User: How does a nanobody grip a patch of loops where prolines and other nonpolar side chains lie among charges and exposed backbone? The target is a cupin domain protein from Alistipes.

Target sequence: MSRNPLRELRGDPGGESGGVVSADSREARTGSTTIVDTSESWDGTALPSYPAGTPRITILRITIAPGERLAMHRHPVINAGVVLQGELTVVAENGLSKTFSAGSGIVELVNTFHYGENQGTVPVDLVMFYAGGADLPLSVKR

Starting nanobody: QVQLQESGGGLVQAGGSLRLSCAASGSISSSDFMGWYRQAPGKQREFVAISRDGSTQYAGSVKGRFTISRDNAKNTVYLQMNSLEPEDTAVYYCNVLKKEDEYWGQGTQVTVSA

This is the structural model for those sequences.
């Protein structure tokens, strides 16, 4: 079903002065905001098509301890997500890198080798969605 | 078990073209990934192009210049390389990903002179 009636929820008006308004003094508004909307991975490379055949959705909750670097790998499927805590640094095989803060969306590299690391002092926590197929792995190391 | 044999590498002047081929032995379906990676001297192996079920993807550095194609009847993947630049000099490796099983060829040298 389409999701057409949601309008962008505006937050509190800019320029509100003085005190902090608690959640109890305001009713929540229905709405949405865009975190990411693109046809490219974070390095500007065009994404491949979605796989043909029966889709297979996987959602992972991933935690990366402070100072930890994950192994170099690639994804044969489109994957995207949101950083929930900390700052994730992703380094591509050609040395290009990008750091994603909490609340940021990430559209990860597809077929290009990369690794993620936590250069900070707070755990990185993120949710990643994989748009895969029945016989497709989520990642291939090395 | 899949074995891969690359061919078509060689020496070419900048601006020239080459066509690489990779023939696979064994059972390969259109839903298996077939593609190309390359390794320049002193660098790590990097992605070039990949194909599955008619879908293709290219590294940004080769998009518009290189074209991947497949002949499924011959279990062969091709890489047409046009407008070659010296930075394309590398050993080009054929890659097959069949479910979780990954296969690599021995590589073919491409050298692009200025």
């Amino acid at each position: 079903m389409s999701r057409n009636p949601l309008r962008e929820l505006r937050g509190d008006p800019g320029g509100e002065s003085g005190g902090v308004v608690s959640a109890d003094s305001r009713e929540a508004r229905t709405g949405s905001t865009t975190i990411v909307d693109t046809s490219e991975s974070w390095d500007g490379t065009a994404l491949p098509s979605y796989p043909a055949g029966t889709p297979r959705i996987t959602i992972l909750r991933i935690t990366i301890a402070p100072g930890e670097r994950l192994a170099m790998h690639r994804h044969p499927v489109i994957n995207a997500g949101v950083v929930l805590q900390g700052e994730l640094t992703v380094v591509a095989e050609n040395g290009l890198s990008k750091t994603f803060s909490a609340g940021s969306g990430i559209v990860e590299l597809v077929n290009t080798f990369h690794y993620g690391e936590n250069q900070g002092t707070v755990p990185v926590d993120l949710v990643m969605f994989y748009a895969g197929g029945a016989d497709l792995p989520l990642s291939v190391k090395r | 078990q899949v074995q891969l044999q690359e061919s078509g590498g060689g020496l070419v002047q900048a601006g020239g073209s080459l066509r690489l081929s990779c023939a696979a032995s064994g059972s390969i379906s259109s839903s298996d990934f077939m593609g190309w990676y390359r390794q320049a001297p002193g660098k790590q192996r990097e992605f070039v192009a990949i194909s599955r079920d008619g879908s293709t993807q290219y590294a940004g550095s080769v998009k518009g210049r290189f074209t991947i194609s497949r002949d499924n009847a011959k279990n062969t993947v091709y890489l047409q390389m046009n407008s070659l630049e010296p930075e394309d000099t590398a050993v080009y490796y054929c890659n097959v990903l069949k479910k979780e099983d990954e296969y690599w060829g021995q590589g073919t040298q491409v050298t692009v002179s200025a």

Expert: It has to cover the nonpolar surface while giving the polar groups partners. Here the target presents Pro76, Leu136, Pro137 and Val140 alongside Arg74, Asn111 and Asp135. All structures and outcomes here are computed predictions, not measurements. Every swap is in the binder, numbered sequentially rather than by an antibody scheme, and each variant is compared with the reference, the best design so far.

User: Ile50 in CDR2 rests against target Asn111. Would p.Ile50Tyr make the binder better?

Expert: Probably not; predicted binding looks unchanged, so the starting design remains the reference. Tyr50 keeps the contact and adds a hydrogen bond to target Arg74. There seems to be room for a ring, but the extra bond brings no evident gain.

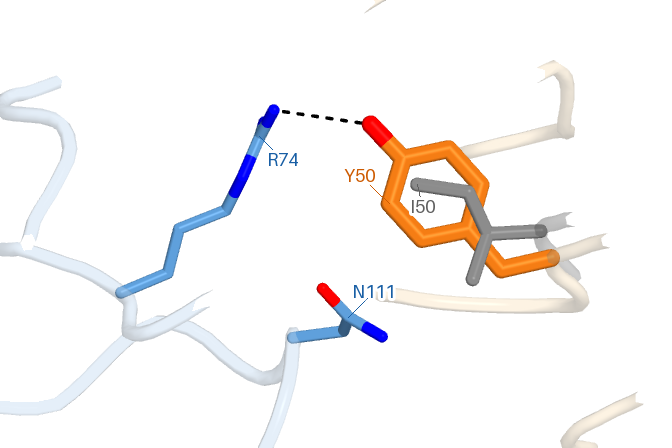
The p.Ile50Tyr swap, with the old side chain in gray, the new one in orange, and target Arg74 and Asn111 in blue. Dashes in these pictures mark polar contacts in a single prediction; the description keeps to bonds found in a majority of the models.

User: Besides Ile50, take Thr56 in CDR2, which grazes target Pro48, and Lys99 and Glu102 in CDR3, which respectively touch target Asp135 and form a salt bridge with target Arg74. What do p.Ile50Asn, p.Thr56Ile, p.Lys99Tyr and p.Glu102Gln together do to affinity?

Expert: They lower predicted affinity sharply, leaving no reliable binding pose. Removing the charge that pairs with target Arg74 is a plausible cause, but four simultaneous swaps cannot be separated.

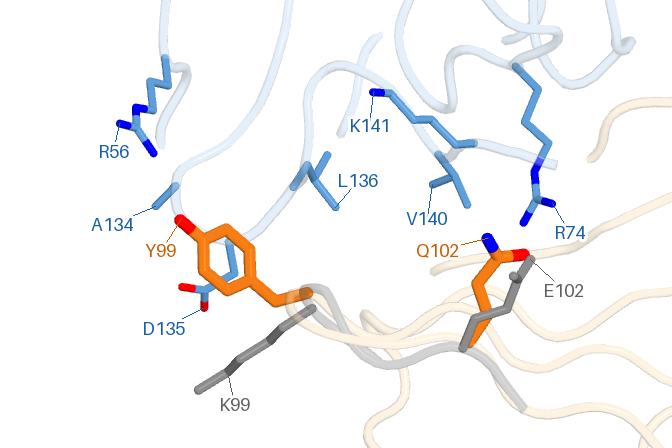
The p.Lys99Tyr and p.Glu102Gln swaps laid onto the reference pose, near target Arg74, Asp135 and Val140.

User: Glu100 in CDR3 has no steady contact with the target. What would you expect from p.Glu100Asp?

Expert: Expect much weaker binding, likely. The complex can no longer be modelled with confidence, although the side chain keeps its charge and loses just one methylene. The contacts do not explain this.

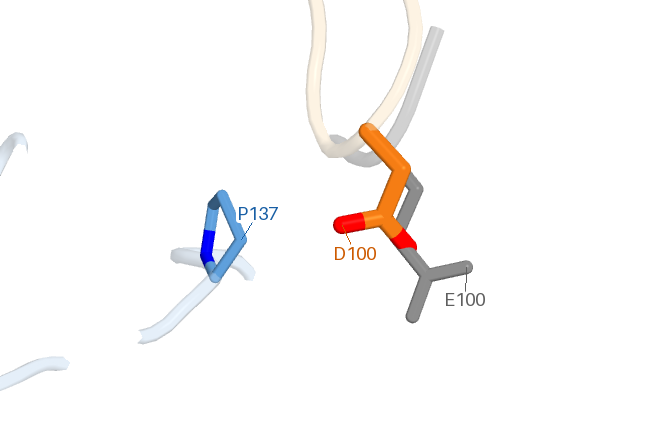
The p.Glu100Asp swap near target Pro137.

User: Phe33 in CDR1 lies against target Pro76 and Leu136, Ile50 against target Asn111, Arg52 in CDR2 against target Leu136, and Leu97 in CDR3 against target Pro76, Pro137 and Val140. What is your verdict on p.Phe33Asp, p.Ile50Leu, p.Arg52Tyr and p.Leu97Ile combined: help, hindrance or neither?

Expert: A major hindrance in the prediction, with no dependable pose. Putting a carboxylate against nonpolar surface may be costly, as may moving the branch point of Leu97, but neither change is isolated.

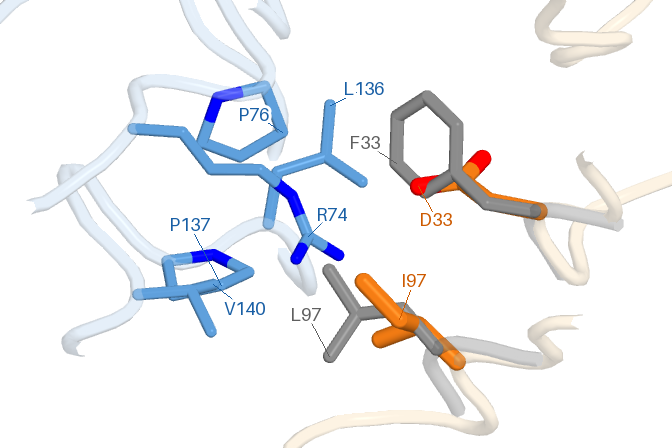
The p.Leu97Ile and p.Phe33Asp swaps laid onto the reference pose, near target Pro76, Leu136, Pro137 and Val140.

User: Binder Arg52 leans on target Leu136. True or false: p.Arg52Trp alone would alter recognition of the target?

Expert: True; recognition is predicted to be badly impaired. No convincing pose emerges, perhaps because the rigid double ring cannot fit where a flexible arginine does.

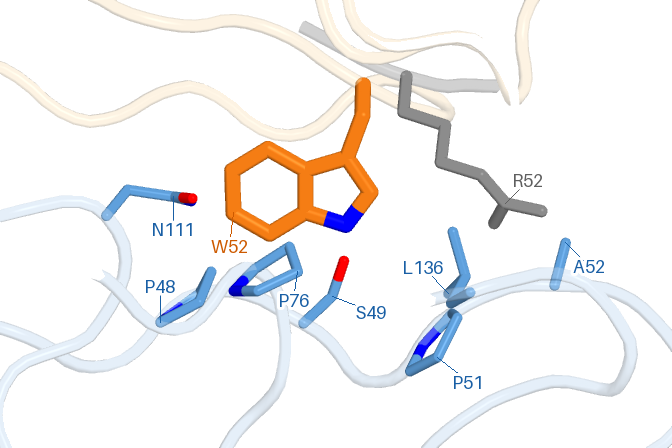
The p.Arg52Trp swap with target Pro51, Ala52, Pro76 and Leu136.

User: Binder Phe33 covers target Pro76 and Leu136. Would p.Phe33Met make the binder better?

Expert: Probably, yes. Predicted binding improves, and this variant becomes the reference. Met33 keeps only the contact with target Pro76, while binder Asp53 now meets target Ala52. A slimmer, more flexible side chain may let neighboring CDR2 settle closer.

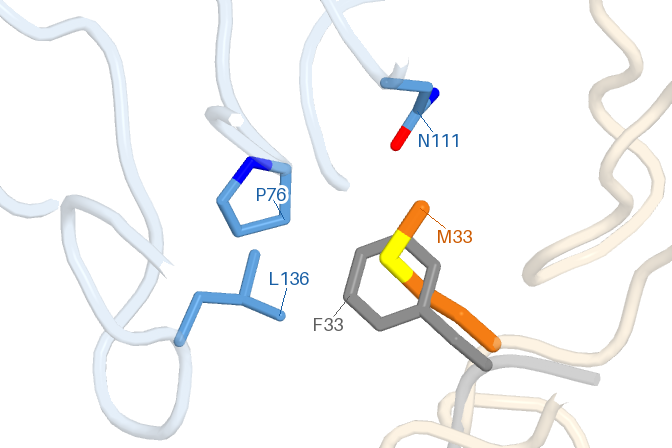
The p.Phe33Met swap with target Pro76, Asn111 and Leu136.

User: With Asp53 in CDR2 now against target Ala52, what does p.Asp53Tyr do to affinity?

Expert: It lowers computed affinity greatly. Tyr53 still touches target Ala52, and binder Arg52 gains a hydrogen bond to that residue's backbone. However, two hydrogen bonds disappear: binder Ser55 to target Ser49, and binder Gln57 to the backbone of target Ala46. The bulky ring probably shifts the loop.

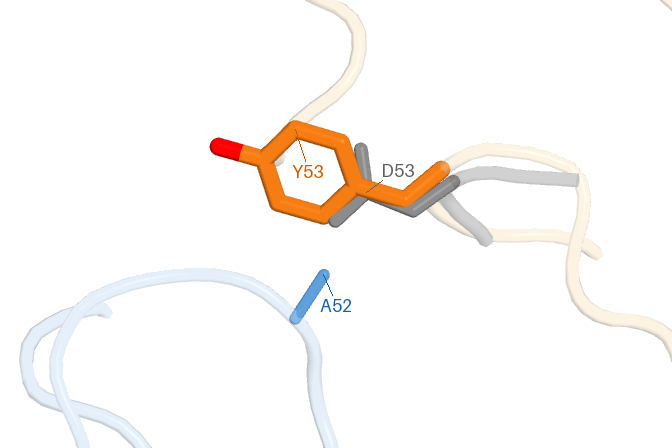
The p.Asp53Tyr swap beside target Ala52.

User: In this reference, binder Glu100 just brushes target Pro137. What would you expect from p.Glu100Ser?

Expert: Expect roughly unchanged binding, so Glu100 stays. Ser100 only skims target Asp135 and Pro137, suggesting that the charge is dispensable. Why aspartate fares so poorly here in the starting design remains unexplained.

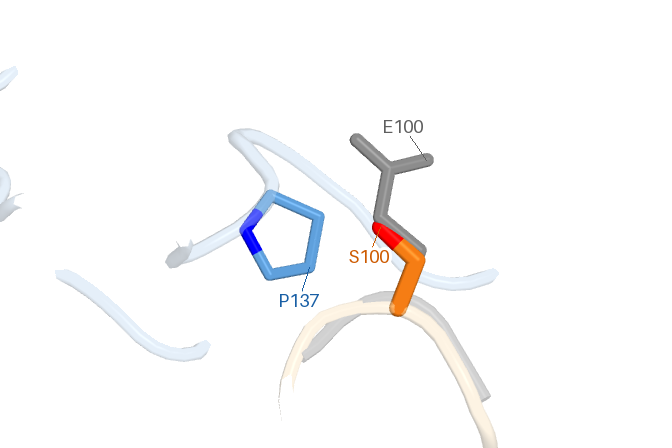
The p.Glu100Ser swap near target Pro137.

User: Binder Glu102 forms a salt bridge with target Arg74. Is p.Glu102Asp a help, a hindrance or neither?

Expert: A large help to predicted binding, and it joins Met33 in the reference. Asp102 keeps the salt bridge and also fits against target Val140. The shorter acid plausibly holds the same charge pair with less flexibility while bringing CDR3 closer.

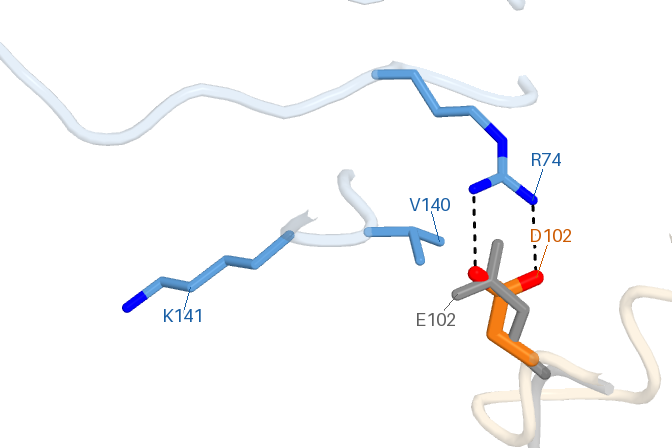
The p.Glu102Asp swap with target Arg74, Val140 and Lys141.

User: In CDR2, Ile50 now grazes target Asn111, Arg52 touches target Leu136, and Ser55 hydrogen-bonds to target Ser49. Gln57 rests on target Pro48 and bonds to target Asn111 and the backbone of target Ala46 and Val110. True or false: p.Ile50Leu, p.Arg52Phe, p.Ser55Gln and p.Gln57Trp together would alter recognition?

Expert: True; modelled recognition is severely impaired, and the binder finds no trustworthy placement. Larger side chains at 55 and 57 could disrupt that hydrogen-bond network, though the other swaps may contribute.

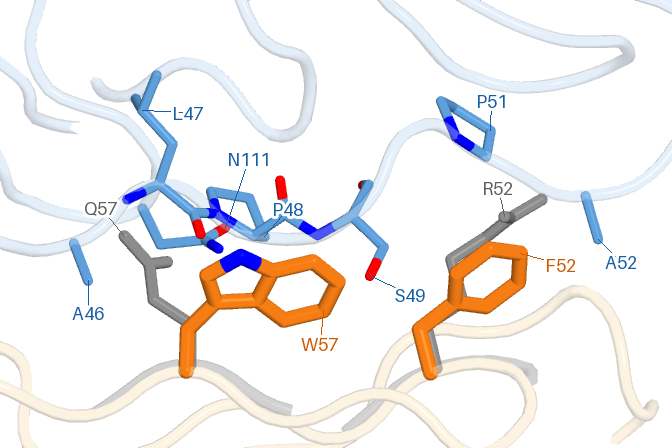
The p.Gln57Trp and p.Arg52Phe swaps laid onto the reference pose, near target Ala46, Pro48, Ser49 and Asn111.

User: Binder Met33 contacts target Pro76, Arg52 contacts target Leu136, Thr56 skims target Pro48, and Lys99 contacts target Asp135. Would p.Met33Ser, p.Arg52Tyr, p.Thr56Ile and p.Lys99Arg together make the binder better?

Expert: Probably, yes. Predicted binding improves, and all four enter the reference. Tyr52 spans target Pro51 and Leu136, and Arg99 adds a salt bridge to target Asp135. Ser33 hardly reaches target Leu136, and Ile56 only brushes target Pro48 and Ser49.

Nearby, binder Asp53 trades its packing on target Ala52 for hydrogen bonds to the backbone of target Ala52 and Gly53. Binder Ser55 gains contact with target Pro51 but loses one bond to target Ser49, and binder Gln57 loses its bond to target Val110. The small serine may make room for the tyrosine, and the new charge pair may help, but no single swap can take the credit.

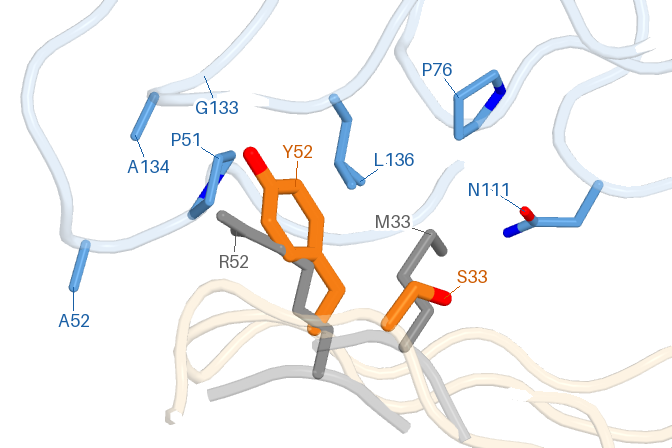
The p.Arg52Tyr and p.Met33Ser swaps with target Pro51, Pro76 and Leu136.

User: Binder Gln57 now hydrogen-bonds to target Asn111 and the backbone of target Ala46, and lies against target Pro48 and Val110. What does p.Gln57Leu do to affinity?

Expert: It lowers predicted affinity steeply, and the pose becomes uncertain. Leucine is similar in size, but its side chain cannot form hydrogen bonds, so the amide is probably what this spot needs.

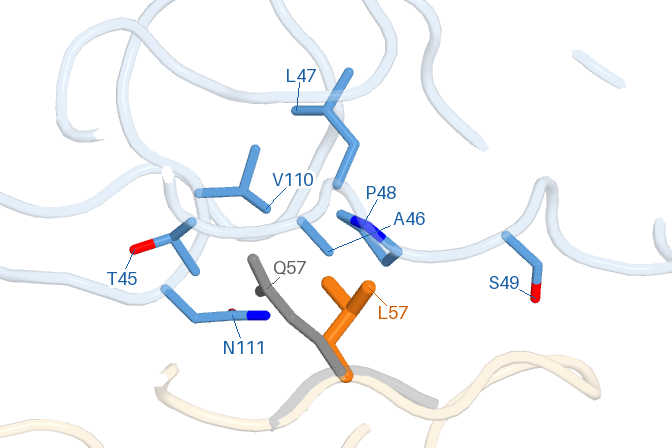
The p.Gln57Leu swap laid onto the reference pose, near target Ala46, Pro48, Val110 and Asn111.

User: Binder Asp102 pairs with target Arg74 and touches target Val140. What would you expect from p.Asp102Gln?

Expert: Expect far weaker binding, likely. Gln102 still touches target Val140 and hydrogen-bonds to target Arg74 and the backbone of target Lys141, but the salt bridge is gone. Other contacts shift both ways: for instance, binder Tyr52 gains a bond to the backbone of target Pro76, while binder Phe47 loses its backbone bond to target Glu93. Neutral hydrogen bonds apparently cannot replace the charge pair.

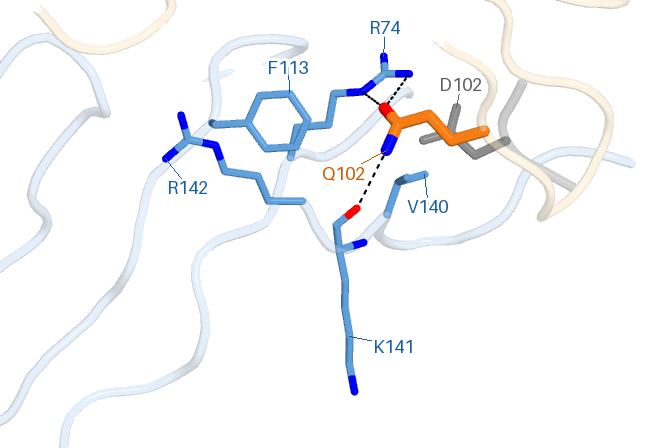
The p.Asp102Gln swap with target Arg74, Val140 and Lys141.

User: Binder Tyr52 spans target Pro51 and Leu136, Ile56 brushes target Pro48 and Ser49, Leu97 nestles among target Pro76, Leu136, Pro137 and Val140, and Asp102 holds target Arg74. What is your verdict on p.Tyr52Met, p.Ile56Met, p.Leu97Trp and p.Asp102Trp together?

Expert: A severe hindrance to predicted binding, with no credible pose. Losing the acid at 102 might suffice, and two tryptophans could also crowd CDR3, but their shares are unknown.

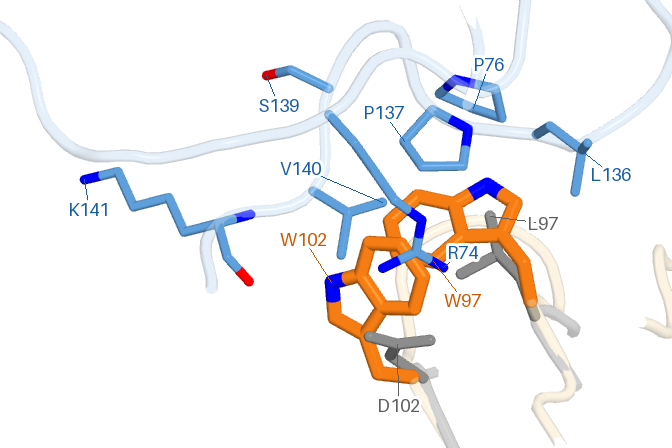
The p.Leu97Trp and p.Asp102Trp swaps laid onto the reference pose, near target Arg74, Pro76, Pro137 and Val140.

User: Binder Ile50 sits against target Asn111. True or false: p.Ile50Val would alter recognition?

Expert: False; predicted recognition stays steady, and the reference keeps Ile50. Valine makes the same contact with one carbon fewer. Since tyrosine is also tolerated in the starting design, size seems to matter little here.

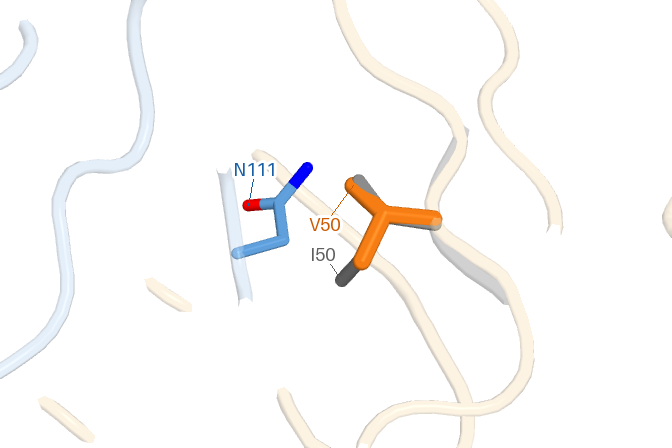
The p.Ile50Val swap beside target Asn111.

User: Binder Ile56 makes only glancing contact with target Pro48 and Ser49. Would p.Ile56Phe make the binder better?

Expert: Probably not; it looks much worse in the prediction. Phe56 scarcely reaches target Pro48. Binder Ser55 loses contact with target Pro51, while binder Gln57 regains its bond to the backbone of target Val110. The ring may disturb the shape of CDR2, but these small changes do not readily explain so large a drop.

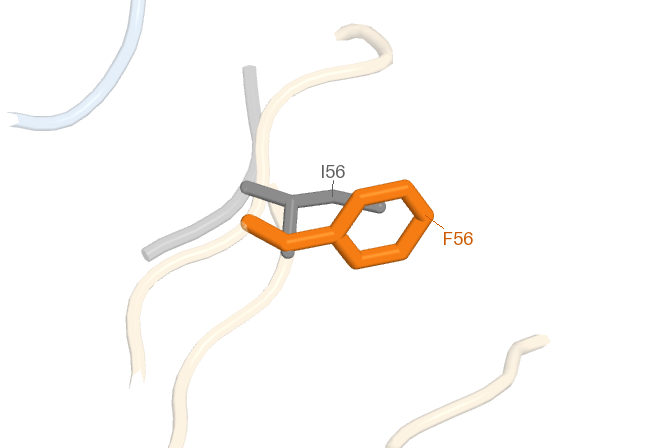
The p.Ile56Phe swap, with no target residue close enough to be drawn.

User: Binder Ile50 touches target Asn111, Asp53 bonds to the backbone of target Ala52 and Gly53, Leu97 covers the nonpolar patch around target Pro137, and Arg99 pairs with target Asp135. What do p.Ile50Leu, p.Asp53Glu, p.Leu97Pro and p.Arg99Lys together do to affinity?

Expert: They lower expected affinity drastically, and no pose is well supported. Proline could both bend CDR3 and uncover the patch, while a longer acid at 53 could misplace its bonds. Neither explanation is tested alone.

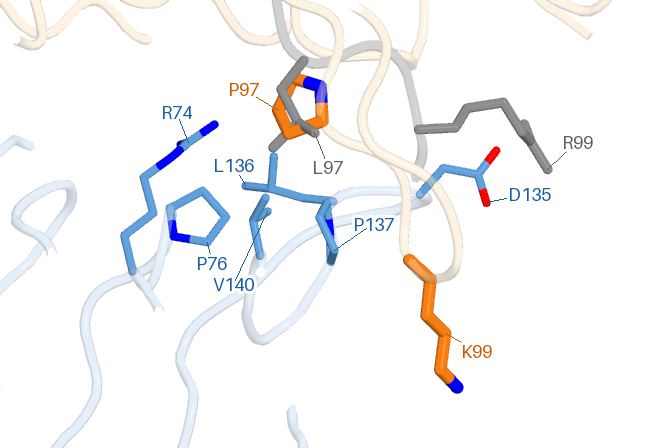
The p.Leu97Pro and p.Arg99Lys swaps with target Pro76, Asp135, Leu136, Pro137 and Val140.

User: Binder Ser33 grazes target Leu136, Asp53 holds the target loop from Pro51 to Gly53, Glu100 now rests on target Pro137, and Asp102 pairs with target Arg74. What would you expect from p.Ser33Phe, p.Asp53Asn, p.Glu100Leu and p.Asp102Tyr together?

Expert: Expect much weaker binding, likely, with no reliable model of the complex. Three acids disappear at once. Given the result for glutamine at 102, the lost salt bridge is a reasonable suspect, though not necessarily the only one.

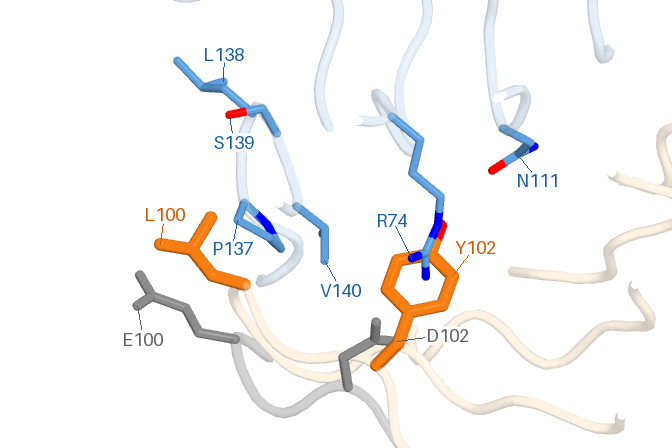
The p.Asp102Tyr and p.Glu100Leu swaps laid onto the reference pose, near target Arg74, Pro137 and Val140.

User: Which design comes out best overall?

Expert: The one carrying p.Phe33Ser, p.Arg52Tyr, p.Thr56Ile, p.Lys99Arg and p.Glu102Asp. It is predicted to bind far better than the start, with a confidently modelled interface.

Final sequence: QVQLQESGGGLVQAGGSLRLSCAASGSISSSDSMGWYRQAPGKQREFVAISYDGSIQYAGSVKGRFTISRDNAKNTVYLQMNSLEPEDTAVYYCNVLKREDDYWGQGTQVTVSA

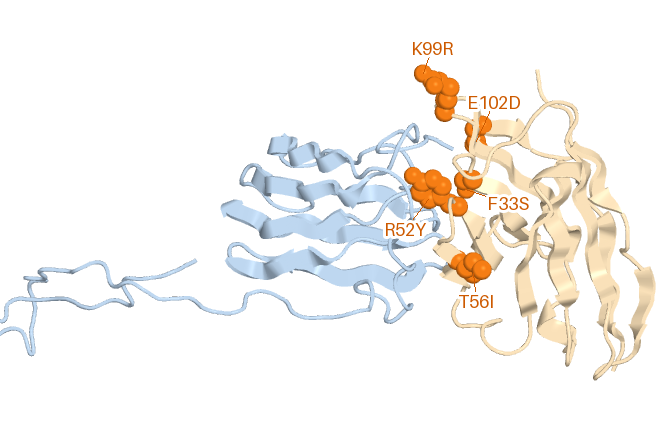
The whole final complex, with the target in pale blue, the binder in pale orange, and side chains that differ from the start as orange spheres.

User: What does this target want from a binder?

Expert: The predictions most clearly favor a short acid at binder position 102, facing target Arg74, and a glutamine at 57, bonding to target Asn111 and nearby backbone. Single swaps support both, as well as aspartate over tyrosine at 53. The favored design also has a small residue at 33, tyrosine at 52 across target Pro51 and Leu136, and arginine at 99 against target Asp135, though these are supported only as a group with Ile56.

Binder Leu97 covers the target's nonpolar patch and looks worth keeping, but is never changed alone. Unvaried binder residues carry part of the interface too: Tyr37 and Asn95 bond to target Arg74, Phe47 bonds through its backbone to target Glu93, and Trp104 rests on target Phe113.

Binder position 50 tolerates valine or tyrosine, and 100 tolerates serine. The predictions argue against neutralizing 102, removing the amide at 57, or placing tryptophan at 52, tyrosine at 53, phenylalanine at 56 or aspartate at 100. Those last two suggest that a residue with little target contact is not necessarily safe to change.